# Mutating a minibinder against the ATP synthase epsilon chain

How can a helical binder cover exposed hydrophobic side chains without depriving their polar and charged neighbours of partners? That is the problem posed by this site, formed largely of β-strands, on the ATP synthase epsilon chain from Lachnospiraceae. All structures and outcomes here are computed, and none has been measured.

Target: MANVNTFGLQVMSINGIFFDGRAASITLPCSDGELCIQSHHEEMWVAIYAGEIKIRKPDGEVVTGVCGNGSVQFANNRCLVLADTIERPEDIDIRRAKEALEVAKERMRQKNSIAEYKMSQAAMARALSRLKATNKRIGGLD

Starting binder, 88 residues: ESEPIREIFAYLRPLHRSSLWPKLMRFLPAEQARLPRGRRLGMRGQLALLQRVLDDDDDDDDDDEEVLRGAIEALRAAVRARAEAAAE

Structure prediction before any mutation:
Amino acid sequence: MANVNTFGLQVMSINGIFFDGRAASITLPCSDGELCIQSHHEEMWVAIYAGEIKIRKPDGEVVTGVCGNGSVQFANNRCLVLADTIERPEDIDIRRAKEALEVAKERMRQKNSIAEYKMSQAAMARALSRLKATNKRIGGLD
Amino acid sequence: ESEPIREIFAYLRPLHRSSLWPKLMRFLPAEQARLPRGRRLGMRGQLALLQRVLDDDDDDDDDDEEVLRGAIEALRAAVRARAEAAAE
Repeated sequence: MANVNTFGLQVMSINGIFFDGRAASITLPCSDGELCIQSHHEEMWVAIYAGEIKIRKPDGEVVTGVCGNGSVQFANNRCLVLADTIERPEDIDIRRAKEALEVAKERMRQKNSIAEYKMSQAAMARALSRLKATNKRIGGLD
Repeated sequence: ESEPIREIFAYLRPLHRSSLWPKLMRFLPAEQARLPRGRRLGMRGQLALLQRVLDDDDDDDDDDEEVLRGAIEALRAAVRARAEAAAE
């Protein structure tokens, strides 16, 4: 028997599943503001836009995603979100740090001077520090 | 459970992967904007939206149009089933 205070939720991008499970609520970016969906919501199909998705699980945990444009549909106490892209904020930070590292590596490869090598090493060290800081999970070390 | 969600929304997932999805994403906000403030597309509104996408004469992939026709038929069946349940 389904839990009366929850609904089934699947959040997908074109490339895969971001979330699949029970939810107490989901907050989505719509054209006129945030849309909050809870259990036993009326049927709907609504466009969503680039922004932040927040999923509240039945245990109180919040899962955050950063999405592109897409849609949300709700029916039969089930919810499907289909977005062009969706990533966790920490994964975005990791990707940006890795991109900065690759740029620093390319600069080192293109330059042979000792001074430019030391400057590129410093840039690489900063990028690695950001990756280590980003890998510290905010509230996820359980 | 993933299976109930897959079955309920079986018609949307193929559309999401189809060449028709960008067209749907143009039509959906326009239809939402026509509704009174605070109203959302219900099942009949969704059916009408899909029919308008099908009727729009573009160079759509024949396979993707068949996916859309399948979605329309699934929604028509759902609308009919609700009307019958309400009459009982």

Mutations are always in the binder. Each variant is compared with the parent sequence, the best design so far.

## F9→E + Q32→E + L41→V

Does this variant bind more tightly, more loosely or the same?

Prediction: Much more loosely. The parent's F9, in helix 1, lies against target Q73, F74, R78, C79 and L80, while loop residue L41 makes a backbone hydrogen bond with target W45. The variant has no reliable pose, so the responsible mutation is unclear.

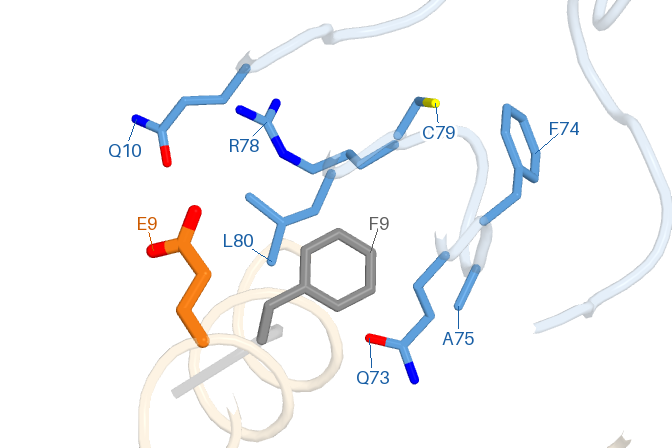
F9→E near target Q73, R78 and L80, with the old side chain gray, the new one orange and target residues blue. Here and below, any dashes link polar atoms that lie close in one sampled model; some don't hold up in repeat predictions, and the text doesn't count them.

## P29→V + L41→V + R82→K

Is this variant better, worse or the same?

Prediction: Far worse. The parent's P29, in helix 2, only grazes target A47 and Y49, and its R82, in helix 4, forms a salt bridge with target E43. Lysine keeps the charge with different geometry, but no dependable pose shows whether that matters.

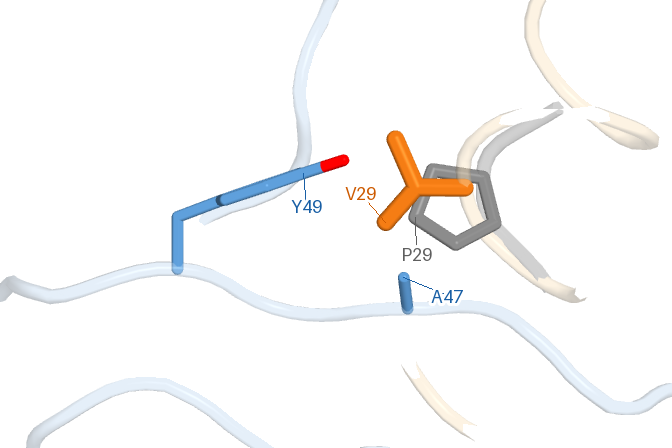
P29→V, overlaid on the parent's pose, near target A47 and Y49.

## L12→M + L28→F + L49→Y

Does binding drop with these mutations?

Prediction: No, it holds about steady. All three binder positions still touch target W45. Binder M12 trades target L80 for L82, and the larger F28 also reaches target V46 and S71, but binder L50 leaves W45. Gains and losses may cancel, and the parent stays.

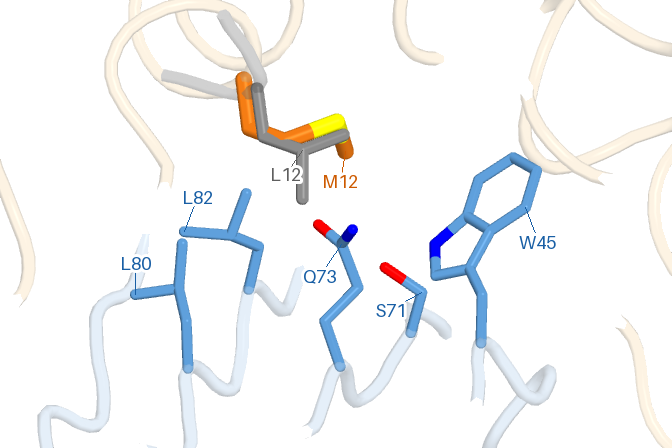
L12→M among target W45, Q73, L80 and L82.

## Y11→E + L41→F + Q46→T

How do these mutations affect recognition of the target?

Prediction: Recognition suffers. The parent's Y11 only brushes target Q73, whereas its Q46, in helix 3, hydrogen-bonds to Q73 and rests on target W45. Phenylalanine adds bulk to the binder's loop, but without a trustworthy pose the cause stays open.

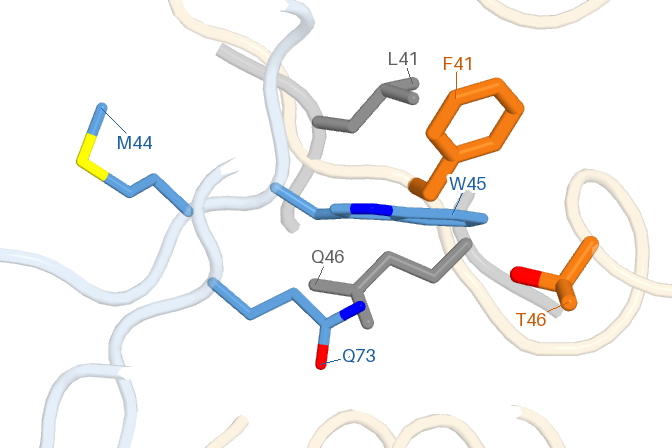
L41→F and Q46→T near target M44, W45 and Q73.

## Y11→F + L28→E + P29→E

What is the verdict: tighter, looser or the same binding?

Prediction: Much looser, with no reliable pose. The parent's L28 covers target W45 and A47. A carboxylate there would be costly to bury, a plausible but unisolated cause.

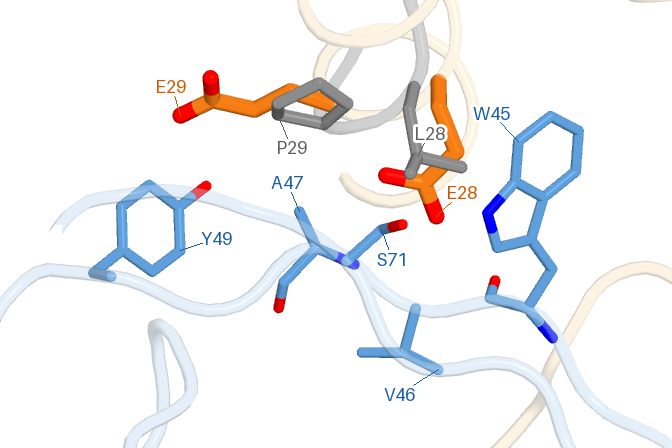
L28→E and P29→E, overlaid on the parent's pose, near target W45, A47 and Y49.

## L24→F + P29→L + Q46→I

Is this variant better or worse than the parent, or level with it?

Prediction: Far worse. The parent's L24 and Q46 both touch target W45. Phenylalanine and branched isoleucine may fit poorly around that ring, though the model settles on no clear arrangement.

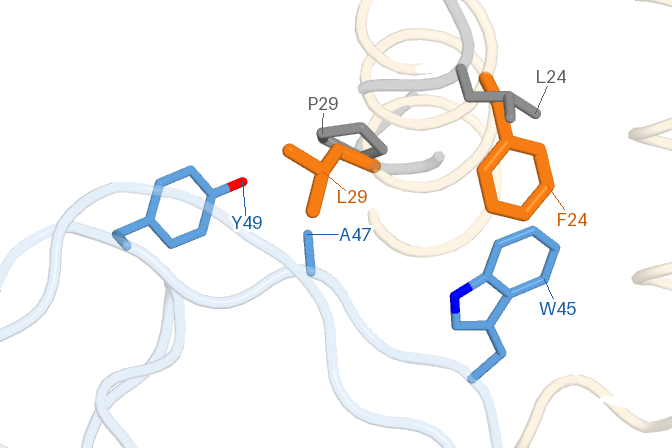
P29→L and L24→F, overlaid on the parent's pose, near target W45, A47 and Y49.

## P4→L + F9→R + H16→T

Does this variant lose binding?

Prediction: Yes, sharply, and the pose is uncertain. Binder R9 would bring positive charge beside target R78, which may repel it. Threonine also replaces the H16 ring that lies against target S13, I14 and L82.

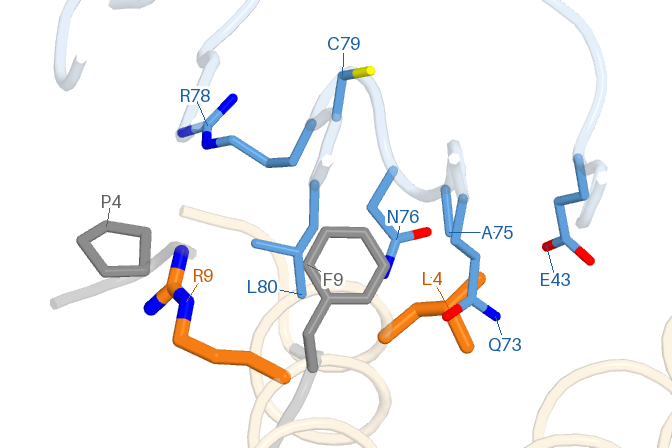
F9→R and P4→L, overlaid on the parent's pose, near target N76, R78 and L80.

## Q32→E + Q46→S + R52→A

What happens to recognition here?

Prediction: It improves, and this variant becomes the parent sequence. Binder Q32 hardly reaches the target, but E32 sits against target V46 and A47 and hydrogen-bonds to the A47 backbone. Binder R40 gains a salt bridge with target D32.

Binder S46 keeps touching target W45 but loses the bond to Q73, and position 52 has no steady contact either way. The new polar pairings may explain the gain, although Q32→E also appears in the first, much weaker variant.

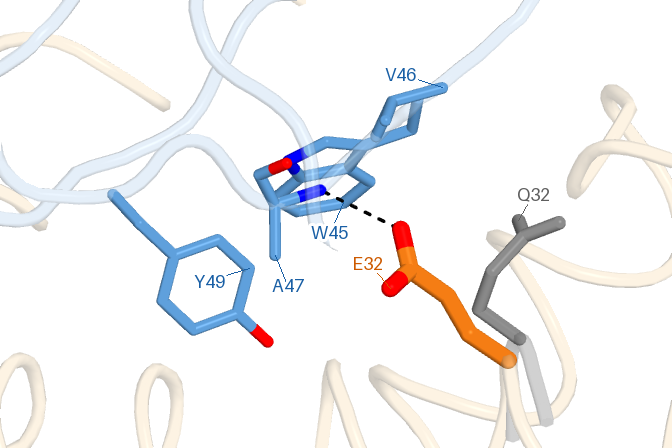
Q32→E beside target V46, A47 and Y49.

## E1→D + F9→V + L50→Y

Is binding tighter, looser or unchanged?

Prediction: Much looser, with no dependable pose. Shortening binder E1 may strain its salt bridge with target R78. V9 offers R78 neither a broad ring nor an opposite charge, and Y50 adds bulk beside target W45. Any of these could contribute.

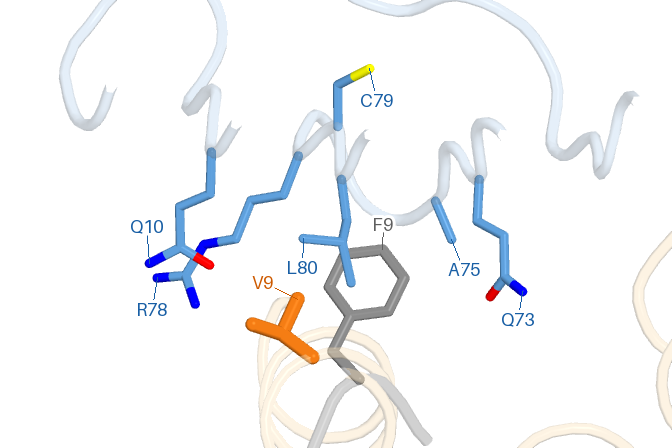
F9→V near target Q73, A75, R78 and L80.

## E32→V + L41→I + G42→Y

Does this variant do better, worse or the same?

Prediction: Far worse, and its placement is unresolved. Valine cannot make binder E32's side-chain hydrogen bond to target A47. Replacing flexible G42 may also distort the binder loop that pairs with target W45.

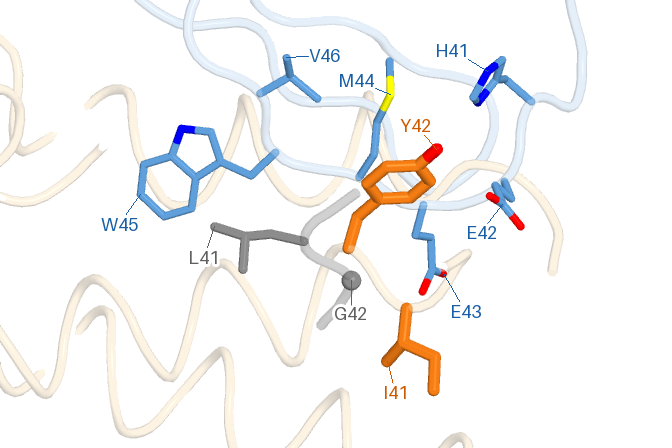
G42→Y and L41→I, overlaid on the parent's pose, near target E43, M44 and W45.

## L12→M + M25→G + R40→G

Does binding fall?

Prediction: Yes, steeply, leaving no reliable pose. Glycine removes both binder M25's packing on target G70 and S71 and binder R40's contacts with target D32, M44 and V46. Since L12→M is tolerated in an earlier variant, the glycines are likelier causes.

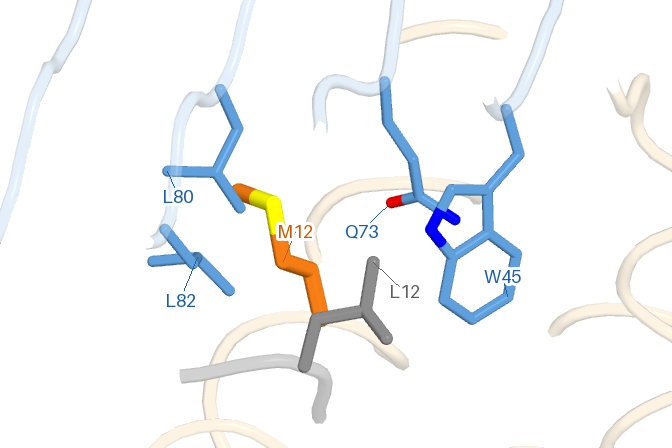
L12→M, overlaid on the parent's pose, near target W45, Q73, L80 and L82.

## S2→D + R6→D + L49→I

How well does this variant recognise the target?

Prediction: Less well than the parent. Binder D2 finds no steady partner, and D6 only skims target R78. Binder I49 still touches target W45, but binder L12 no longer does, so poorer coverage of the ring may be the cost.

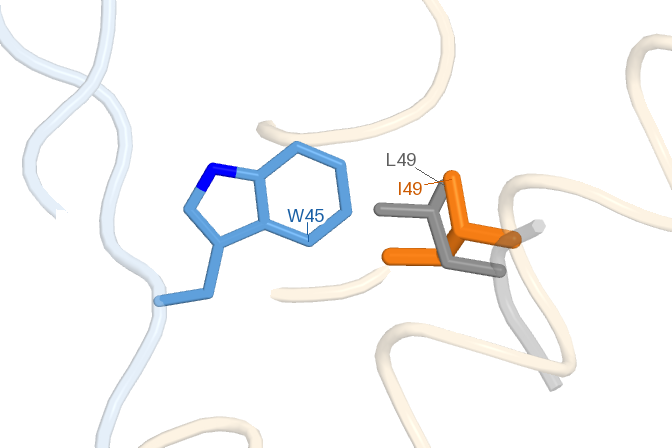
L49→I beside target W45.

## E1→Q + I5→M + L41→Y

What is the verdict on binding: tighter, looser or the same?

Prediction: Much looser. Neutral Q1 cannot keep the salt bridge with target R78, and tyrosine may crowd the binder loop at target W45. Binder I5 has no steady contact in this parent. With no credible pose, the explanation is tentative.

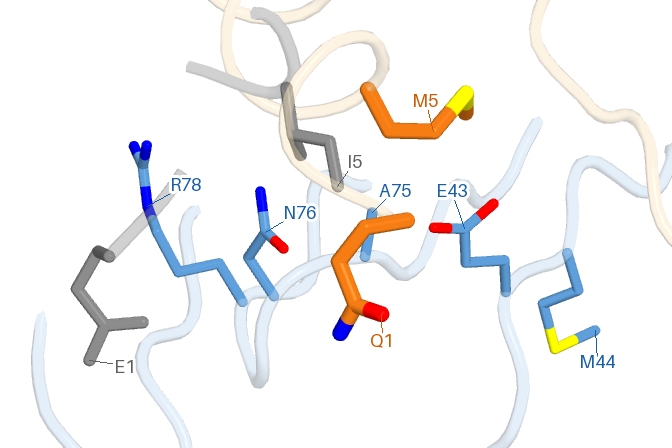
I5→M and E1→Q near target A75, N76 and R78.

## F9→E + P29→V + L41→V

Is this variant better, worse or no different?

Prediction: Far better, and it becomes the parent sequence. Where binder F9 offers only packing, E9 forms a salt bridge with target R78 and hydrogen bonds with target N76 and Q73, the latter involving backbone. Binder V41 keeps the backbone bond to target W45, while V29 stays peripheral. Binder M25 replaces L24 against W45, and binder R17 bonds to the backbone of target I14.

Charge pairing plausibly helps, yet each of these mutations also occurs in a much weaker variant. Their benefit appears to depend on the surrounding sequence.

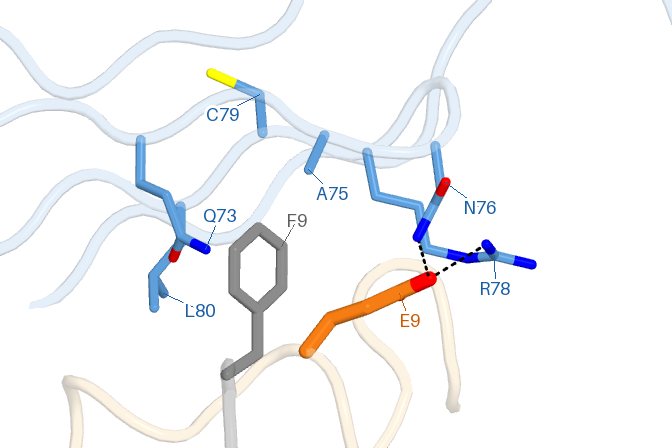
F9→E beside target Q73, N76 and R78.

## S2→D + P14→R + V53→A

Does binding drop in this variant?

Prediction: No, it climbs, and these mutations are carried forward. Binder S2 has no steady contact, but D2 hydrogen-bonds to target N76. Binder I5 shifts from target R78 to A75 and N76, and binder M25 leaves target W45.

Binder positions 14 and 53 make no steady contact, though removing proline may regularise helix 1. S2→D finds no partner in an earlier variant, so context again seems to matter.

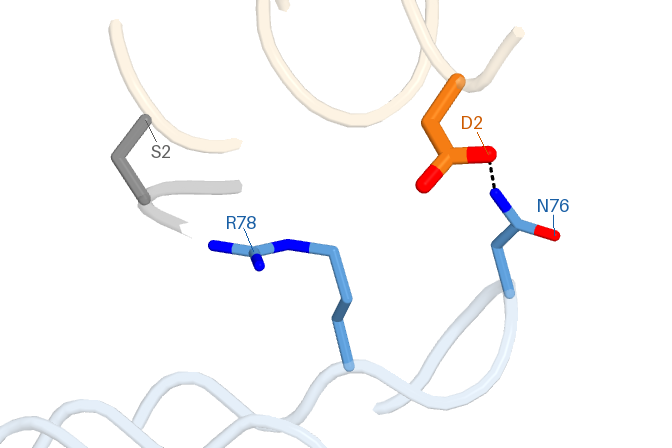
S2→D near target N76 and R78, with the old binder overlaid on the new pose.

## R6→F + V29→A + S46→L

What do these mutations do to recognition?

Prediction: Recognition suffers. Binder F6 removes a positive charge close to target R78 and lies against N76 and R78, while A29 stays marginal and L46 still touches target W45. However, binder D2 loses its bond to target N76, binder M43 leaves target E43, and binder L50 leaves W45. These losses may outweigh the relief of repulsion.

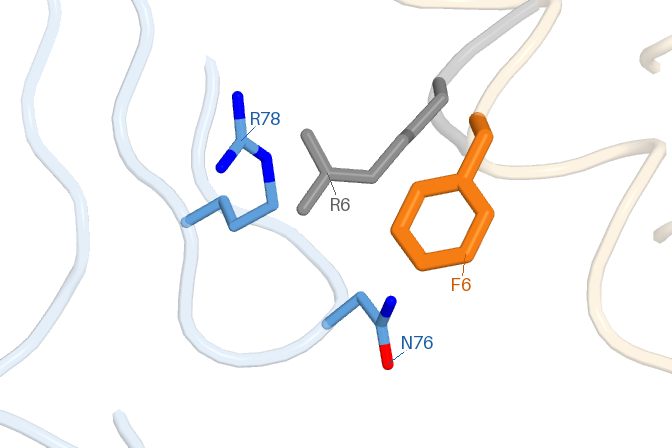
R6→F beside target N76 and R78.

## What this target wants from a binder

The best design carries S2→D + F9→E + P14→R + P29→V + Q32→E + Q46→S + L41→V + R52→A + V53→A. It is predicted to bind far better than the start, with a confidently modelled interface.

Final binder: EDEPIREIEAYLRRLHRSSLWPKLMRFLVAEEARLPRGRRVGMRGSLALLQAALDDDDDDDDDDEEVLRGAIEALRAAVRARAEAAAE

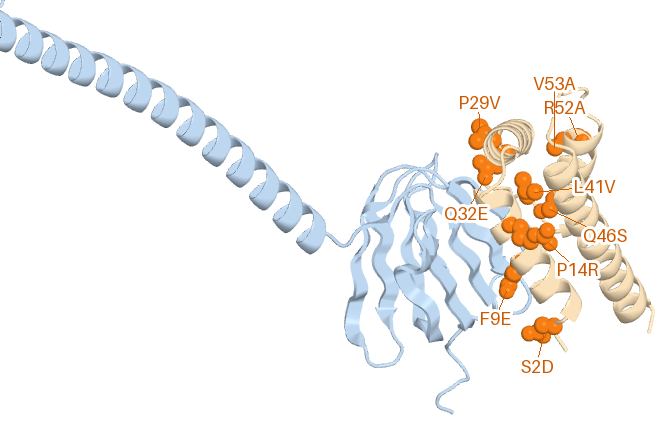
The final complex, with the target pale blue, the binder pale orange and side chains that differ from the start as orange spheres.

The predictions favor hydrophobic cover for target W45 from binder L12, L28, L49 and L50, with small S46 alongside and V41 pairing through its backbone. Binder H16 and W21 supply rings against target L82.

Around that centre, they favor matched polar partners. Acidic binder residues at 2, 9 and 32 meet target N76, R78 and the A47 backbone, respectively. Binder arginines at 13, 40 and 82 meet target Q10, D32 and E43.

They disfavor variants with charge at binder position 28, arginine or valine at 9, aromatic rings at 41, or glycine at 25 and 40. Because every variant combines mutations, these preferences are inferences, and a substitution that accompanies a loss in one sequence can belong to a gain in another.